The target is small ribosomal subunit protein bS16 from Candidatus Bipolaricaulota.

Target sequence: MAVKIRLKRMGKKRQPSYRIVVVEAASKRDGKTIDEIGHFNPLAEPEEIQLDIEAALEWLRRGAQPTPAARRLLSRMGVMKAFHEERFGRGAPEATAETPQAEEPGEEG

Starting nanobody binder, numbered sequentially along its chain: QLQLVESGGGLVQAGGSMRLSCAASRNIKFIPIGWHRQAPGKQRELVAKIRGRSTDYADSVKGRFTISRDNTKNTVYLQMNSLKVEDTAVYYCAAELGIYEDPYWGQGTQVTVSS

This is the structural model for those sequences.
């Protein structure tokens, strides 16, 4: 498992904004940023998500593991569904598998 | 709200050059932006796309058209060289905002290449 997709905090002075980044799954704790693929500003109205959708799909194909927060943003942009469809075929919606986890698979409650 | 404003179209002789601009109302650094075109009676087709560090071109324009982006101006350009009569079309700038969302389209700019 070489890489993760996660949010990197960019804001200062209590103004959170995030870069969506790809990092090495470092054994040392400080994984290097390999790529930047998007931006998330939760304080914008409406919330601002920018994402290089094709890059996100490619990193997922290479086995990148999104953290729960990144996965939620990728899901809102349609990336997780598209990735599932290319692995399991178009026209076979995974409504049952996606619906329970679409309220966010990172929700462990 | 994102707005896209196209400019630069018009009439040009075959063999000539023209540059189209697509100005965005906000930062588009991470948003894939494409130029599409539609000739009369034809389906709209992708001409060029820029995303992150990558560019892609339709075979019919490769080597003649160049897409580029200036993030400081929130603007994407399409430089069109060696224009042919078959390049005549309405050219549209489009932003891909989500896989299952309709792209946001500009209103289009006419390019007419006369022989």
């Amino acid at each position: 498992m070489a890489v993760k997709i996660r949010l990197k905090r960019m804001g200062k002075k209590r103004q959170p904004s995030y870069r969506i980044v790809v990092v090495e799954a470092a054994s040392k704790r400080d994984g290097k940023t390999i790529d930047e693929i998007g931006h998330f500003n939760p304080l914008a109205e409406p919330e601002e998500i920018q994402l290089d959708i094709e890059a996100a799909l490619e990193w997922l194909r290479r086995g990148a593991q999104p953290t729960p927060a990144a996965r939620r943003l990728l899901s809102r942009m349609g990336v997780m569904k598209a990735f599932h469809e290319e692995r399991f075929g178009r026209g076979a919606p995974e409504a049952t598998a996606e619906t329970p986890q679409a309220e966010e698979p990172g929700e462990e409650g | 709200q994102l707005q896209l404003v196209e400019s630069g179209g018009g009439l040009v002789q075959a063999g000539g050059s023209m540059r189209l601009s697509c100005a965005a109302s906000r930062n588009i650094k991470f948003i894939p932006i494409g130029w599409h075109r539609q000739a009369p009676g034809k389906q709209r087709e992708l001409v060029a796309k820029i995303r992150g560090r990558s560019t892609d071109y339709a075979d019919s324009v490769k080597g003649r058209f160049t897409i580029s982006r200036d993030n400081t101006k929130n603007t994407v350009y399409l430089q069109m060289n060696s224009l042919k009569v078959e390049d005549t079309a309405v050219y549209y700038c489009a932003a891909e905002l989500g896989i299952y969302e309709d792209p946001y389209w500009g209103q289009g700019t006419q390019v007419t290449v006369s022989s």

Every structure and every verdict on binding here is computed rather than measured.

Does predicted binding to the target go down after the binder swap Phe30Lys? Yes, it goes down. Phe30, in CDR1, rests against the target's Arg19 and the strand residues Glu36, Ile37, Gly38, His39 and Gln50, while its backbone hydrogen-bonds to Gln50 and Asp52. With lysine, the binder cannot be placed reliably. A flexible, charged chain is probably a poor substitute for a flat ring on this surface. The starting design remains the incumbent, the best so far.

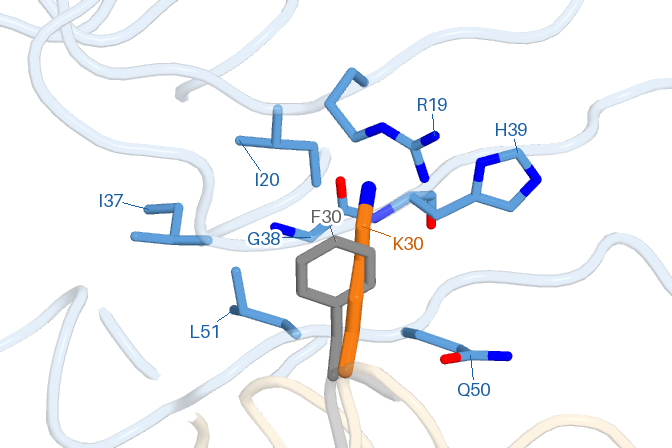
Phe30Lys laid onto the earlier pose, with the old side chain gray, the new one orange and target residues, including Ile37, Gly38 and Gln50, blue. Dashes in these pictures mark polar contacts in a single prediction; the text follows the consensus of the predictions, so the two can differ.

Is Lys29Asn/Arg53Ile predicted to strengthen or weaken the complex? To weaken it. Lys29 in CDR1 only grazes the target's Gln50, as Arg53 in CDR2 does its Asp35, yet the variant has no dependable pose. Such faint contacts explain little. Losing positive charge near an acidic surface may matter, but this step cannot separate the swaps, and both are dropped.

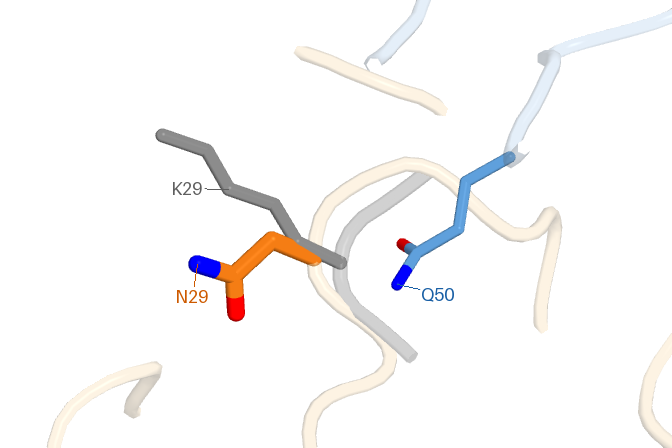
Lys29Asn beside the target's Gln50.

Might Pro32Lys be expected to bind more poorly? No; it should bind better. Pro32 in CDR1 leans on the target's Asp52, whereas lysine forms a salt bridge with Glu54 on a target helix. Nearby, the binder's Phe30 gains contact with Leu51 and loses its backbone hydrogen bond to Gln50. The new charge pair is the likely benefit, and Lys32 joins the incumbent.

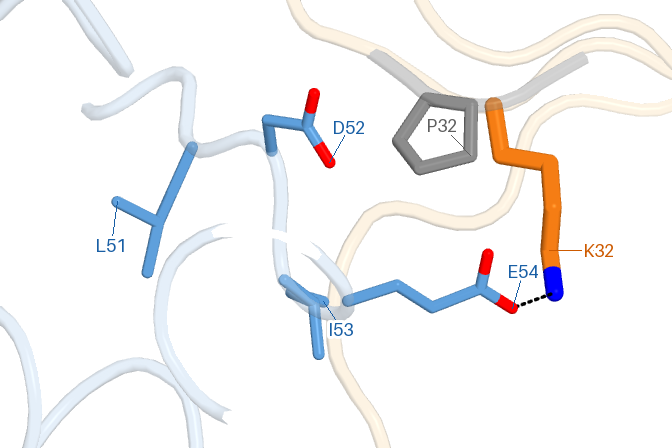
Pro32Lys with the target's Leu51, Asp52, Ile53 and Glu54.

Which word fits the predicted binding of Arg51Ser/Gly98Ile, stronger or weaker? Stronger. In CDR2, Arg51's packing and salt bridges with the target's Asp52 and Glu54 give way to a serine hydrogen bond to Glu54. In CDR3, Gly98 hardly reaches the target's Ile53 and Met77, but isoleucine settles against Met77. The binder's Phe30 also gains packing against Asp52. Added hydrophobic contact may help, and Lys32 may make the arginine dispensable, though neither swap is tested alone. Both are carried forward.

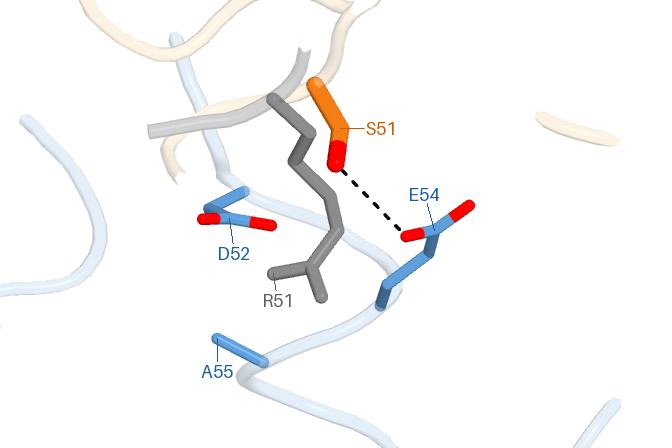
Arg51Ser with the target's Asp52, Glu54 and Ala55.

Is Arg26Lys a stronger predicted binder than the incumbent? No, it is about equivalent. Either side chain at this CDR1 position just brushes the target's Glu48. The swap preserves both the positive charge and the marginal contact, which plausibly explains the tie. Arg26 stays.

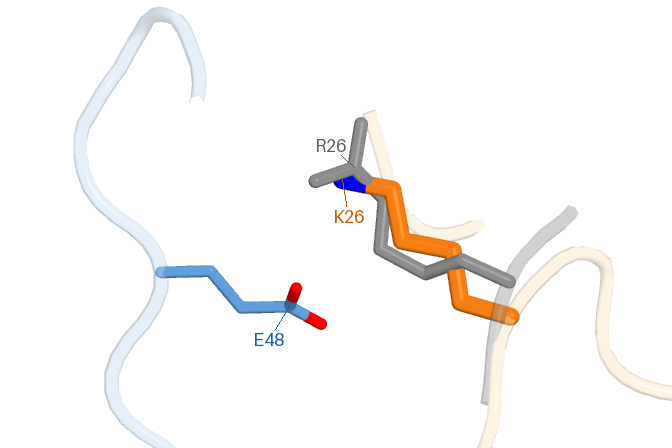
Arg26Lys near the target's Glu48.

After Gly52Ser, does modelled binding fall? No, it stays roughly level. Gly52 in CDR2 scarcely meets the target's Asp52. Serine hydrogen-bonds to that aspartate, and the binder's Arg53 gains contact with the target's Ala55. The additions bring no clear benefit, perhaps because a surface hydrogen bond largely replaces one with water. The incumbent is unchanged.

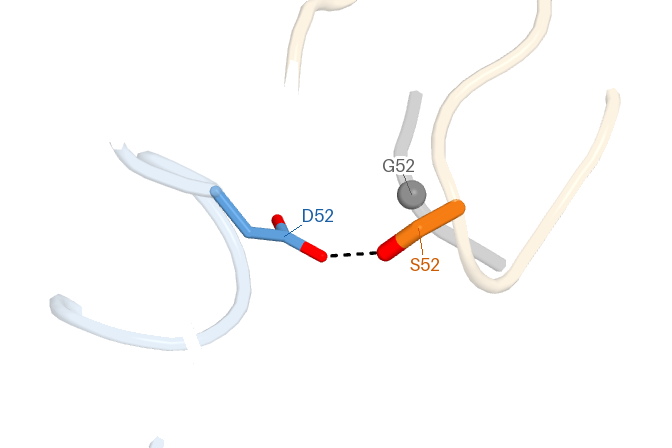
The binder's Gly52Ser beside the target's Asp52.

Does Ile99Trp strengthen or weaken the modelled complex? It weakens it greatly. Ile99 in CDR3 nestles among the target's Ile53, Gly78 and Val79 and shares a backbone-to-backbone hydrogen bond with Met77. The tryptophan variant finds no convincing placement. Its double ring is probably too bulky for this niche, even though it is hydrophobic. Ile99 is retained.

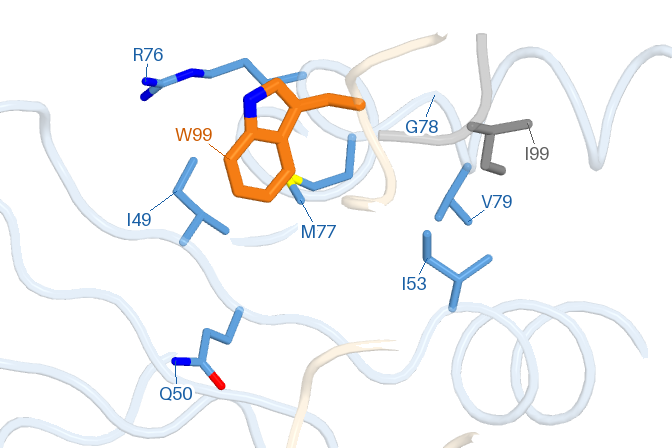
Ile99Trp laid onto the earlier pose, among target residues including Ile53, Met77, Gly78 and Val79.

Might Ile98Asp be expected to bind less well? Yes, poorer binding is expected. Aspartate still lies against the target's Met77, as isoleucine does, but the binder's Tyr100 loses contact with the target's Ala82. A carboxylate is costly to strip of water and likely suits methionine less than a hydrocarbon does. The incumbent keeps Ile98.

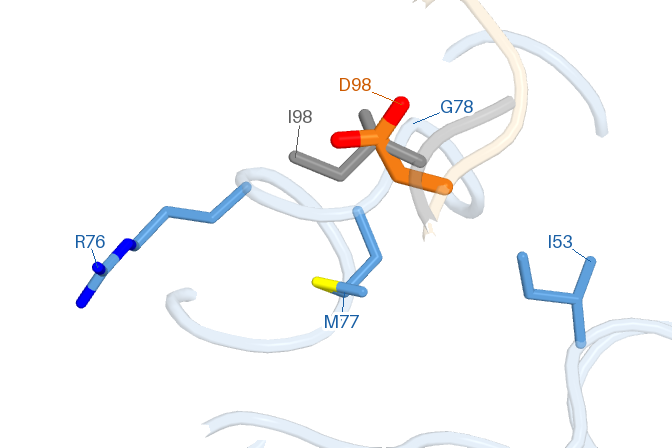
Ile98Asp with the target's Ile53, Arg76, Met77 and Gly78.

Stronger or weaker: which describes the predicted binding of Asn27Thr/Tyr100Ser? Weaker. Position 27 in CDR1 keeps its backbone hydrogen bond to the target's Gln50. Tyr100 in CDR3 lies along the target's Gly78, Lys81 and Ala82 and hydrogen-bonds to Glu85, whereas serine makes no lasting contact. The binder's Arg53 does pick up the target's Ala55. Loss of the tyrosine seems the likelier cause, although the pairing leaves that unproven. Neither swap is kept.

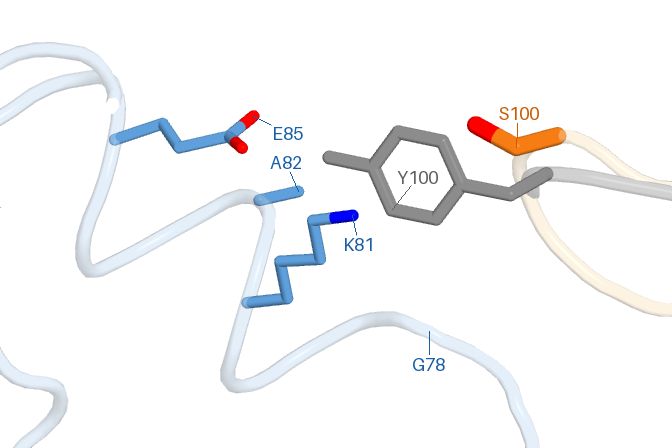
Tyr100Ser with the target's Gly78, Lys81, Ala82 and Glu85.

Is Arg53Gln/Tyr100Arg predicted to bind more strongly than the incumbent? No, far more weakly. In the incumbent, Arg53 forms salt bridges with the target's Asp35 and Asp52, and Tyr100 covers the helix bearing Lys81, Ala82 and Glu85. The variant yields no trustworthy pose. Glutamine lacks the charge for those bridges, and arginine at 100 might be repelled by Lys81. Either swap or both could be responsible, and both are discarded.

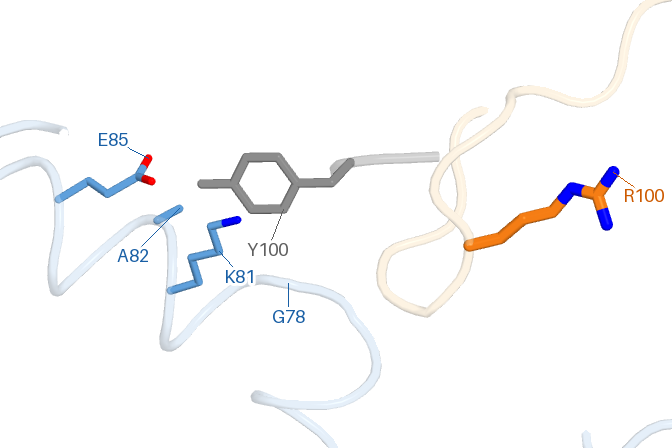
Tyr100Arg laid onto the earlier pose, with the target's Gly78, Lys81, Ala82 and Glu85.

Does computed binding drop after Phe30Tyr? No, it holds about level. Both rings contact the target's Ile37, Gly38, Gln50, Leu51 and Asp52. Tyrosine trades Glu36 for His39 and lacks the backbone hydrogen bond to Gln50. The shared aromatic ring appears to be what counts, with no net gain from the hydroxyl. Phe30 remains.

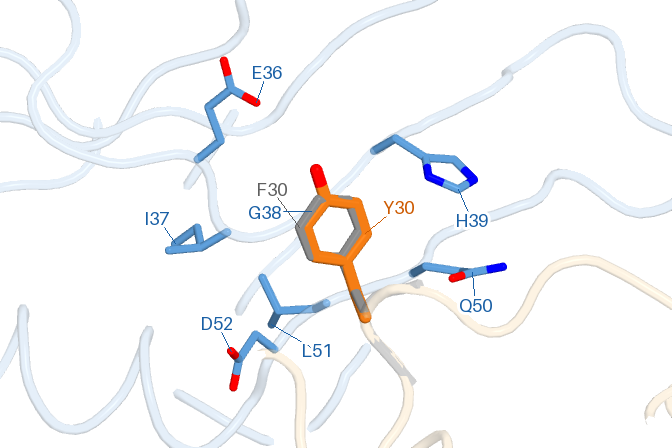
Phe30Tyr with the target's Glu36 to His39 and Gln50 to Asp52.

Should Arg26Pro strengthen or weaken the predicted complex? It weakens it sharply. Arg26 has only a glancing contact with the target's Glu48, too little to explain why the proline variant cannot be positioned with confidence. Proline restricts the backbone and has no amide hydrogen, so it may distort CDR1, besides removing a charge that lysine preserves. The swap is rejected.

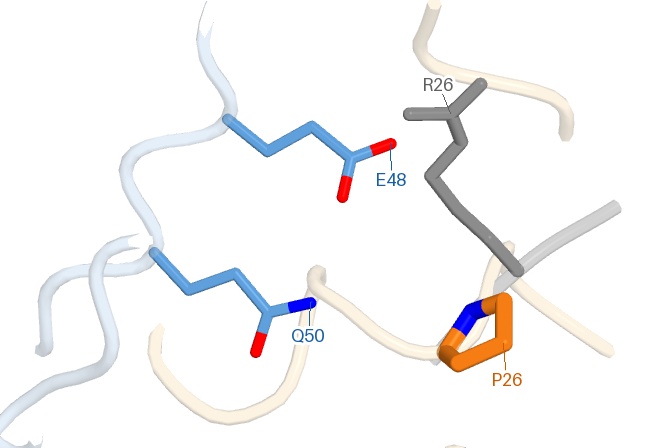
Arg26Pro near the target's Glu48 and Gln50.

Might Phe30Lys, made this time on the present incumbent, be expected to bind more poorly? Yes, much poorer binding is expected. Phe30 here spans the target's Glu36 to Gly38 and Gln50 to Asp52, and lysine again leaves the binder without a settled position. The swaps adopted since the first step apparently cannot make up for the missing ring. The incumbent stands.

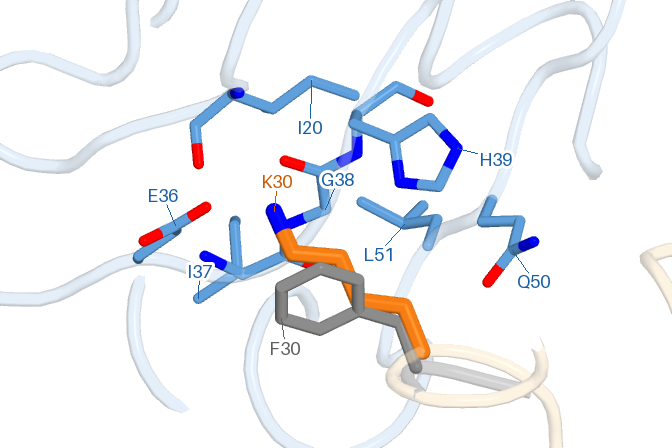
Phe30Lys laid onto the earlier pose, with target residues including Glu36, Ile37, Gly38 and Gln50.

Which is the word for the modelled binding of Phe30Met, stronger or weaker? Weaker, by a wide margin. Where phenylalanine lies across the target's strands, methionine gives no reliable arrangement. Since methionine is nonpolar and tyrosine is tolerated, the site seems to need a broad, rigid ring, and hydrophobicity alone falls short. Phe30 is kept.

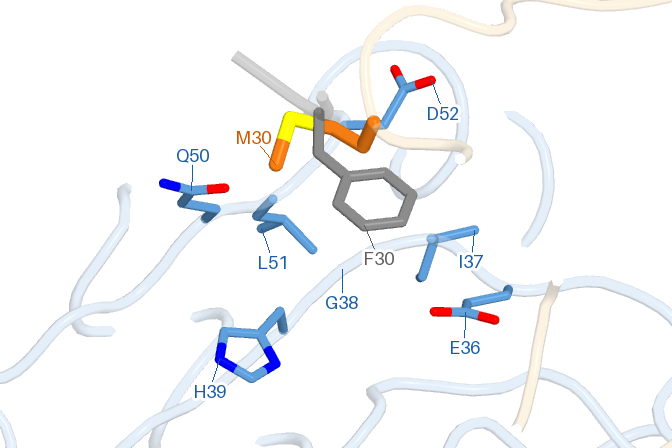
Phe30Met with the target's Glu36 to His39 and Gln50 to Asp52.

Is Lys29Asn/Ile31Thr expected to bind more tightly than the incumbent? No, much more weakly. In the incumbent's CDR1, the Lys29 backbone hydrogen-bonds to the target's Gln50 and Ile31 presses against the same residue. Both replacements merely skim it, and the binder's Arg53 loses its salt bridge to Asp35. The loop may be shifting away from the strand. Lys29Asn has now appeared in two losing pairs, but never alone, so its share is unknown. Neither swap survives.

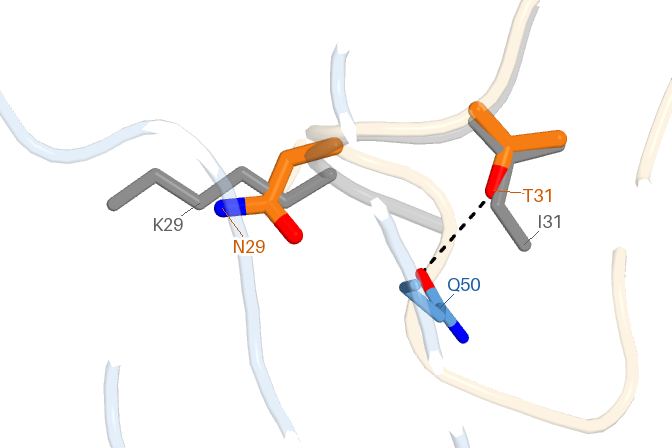
Lys29Asn/Ile31Thr beside the target's Gln50.

Does predicted binding decline after Gly52Arg? No, it goes up instead. Where glycine hardly touches the target, arginine forms salt bridges with its Asp35 and Asp52, rests against Asp52 and hydrogen-bonds to the Glu36 backbone. The binder's Arg53 gives up its own bridge to Asp35. Given that serine here makes little difference, arginine's reach and positive charge probably supply the gain. This variant becomes the incumbent.

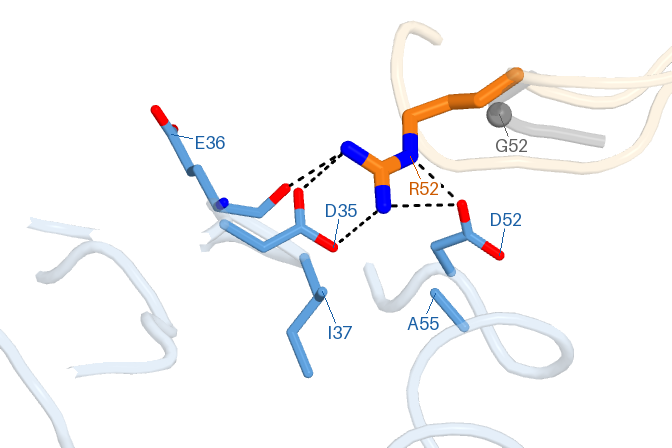
Gly52Arg with the target's Asp35, Glu36, Ile37, Asp52 and Ala55.

The best design overall carries Pro32Lys/Arg51Ser/Gly52Arg/Gly98Ile. It is predicted to bind far better than the starting design, with moderate confidence in the modelled interface.

Final sequence: QLQLVESGGGLVQAGGSMRLSCAASRNIKFIKIGWHRQAPGKQRELVAKISRRSTDYADSVKGRFTISRDNTKNTVYLQMNSLKVEDTAVYYCAAELIIYEDPYWGQGTQVTVSS

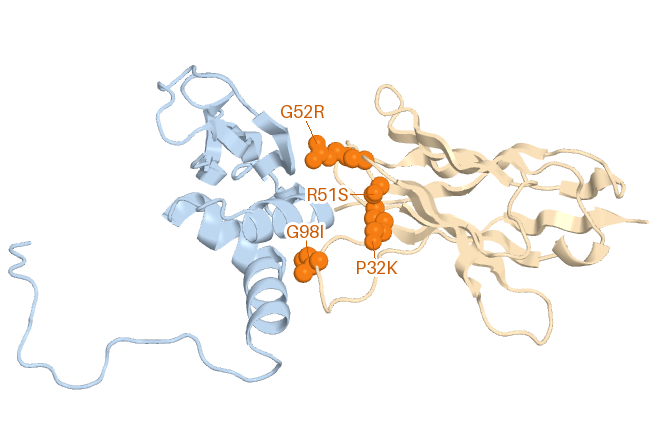
The whole final complex, with the target pale blue, the binder pale orange and the side chains that differ from the start as orange spheres.

Against this target, the predictions favor an aromatic ring at binder position 30, either phenylalanine or tyrosine, lying across the target strands around Ile37, Gly38 and Gln50. Beside it, the binder's Ile31 and the backbone of Asn27 hold Gln50. In CDR3, they favor isoleucine at 98 against the target's Met77, isoleucine at 99 among Ile53, Gly78 and Val79, and probably tyrosine at 100 reaching Glu85, although that position is changed only in pairs.

The target's acidic residues appear to reward well-placed positive charge, with the binder's Lys32 facing Glu54 and its Arg52 facing Asp35 and Asp52. Not every salt bridge is needed, since serine serves at 51, at least alongside Ile98. At 26, near the target's Glu48, arginine and lysine do about equally well.

The predictions disfavor lysine or methionine at binder position 30, tryptophan's bulk at 99, aspartate's negative charge at 98 and proline at 26. They also advise caution in replacing Lys29, Ile31, Arg53 or Tyr100, where the evidence comes only from paired swaps.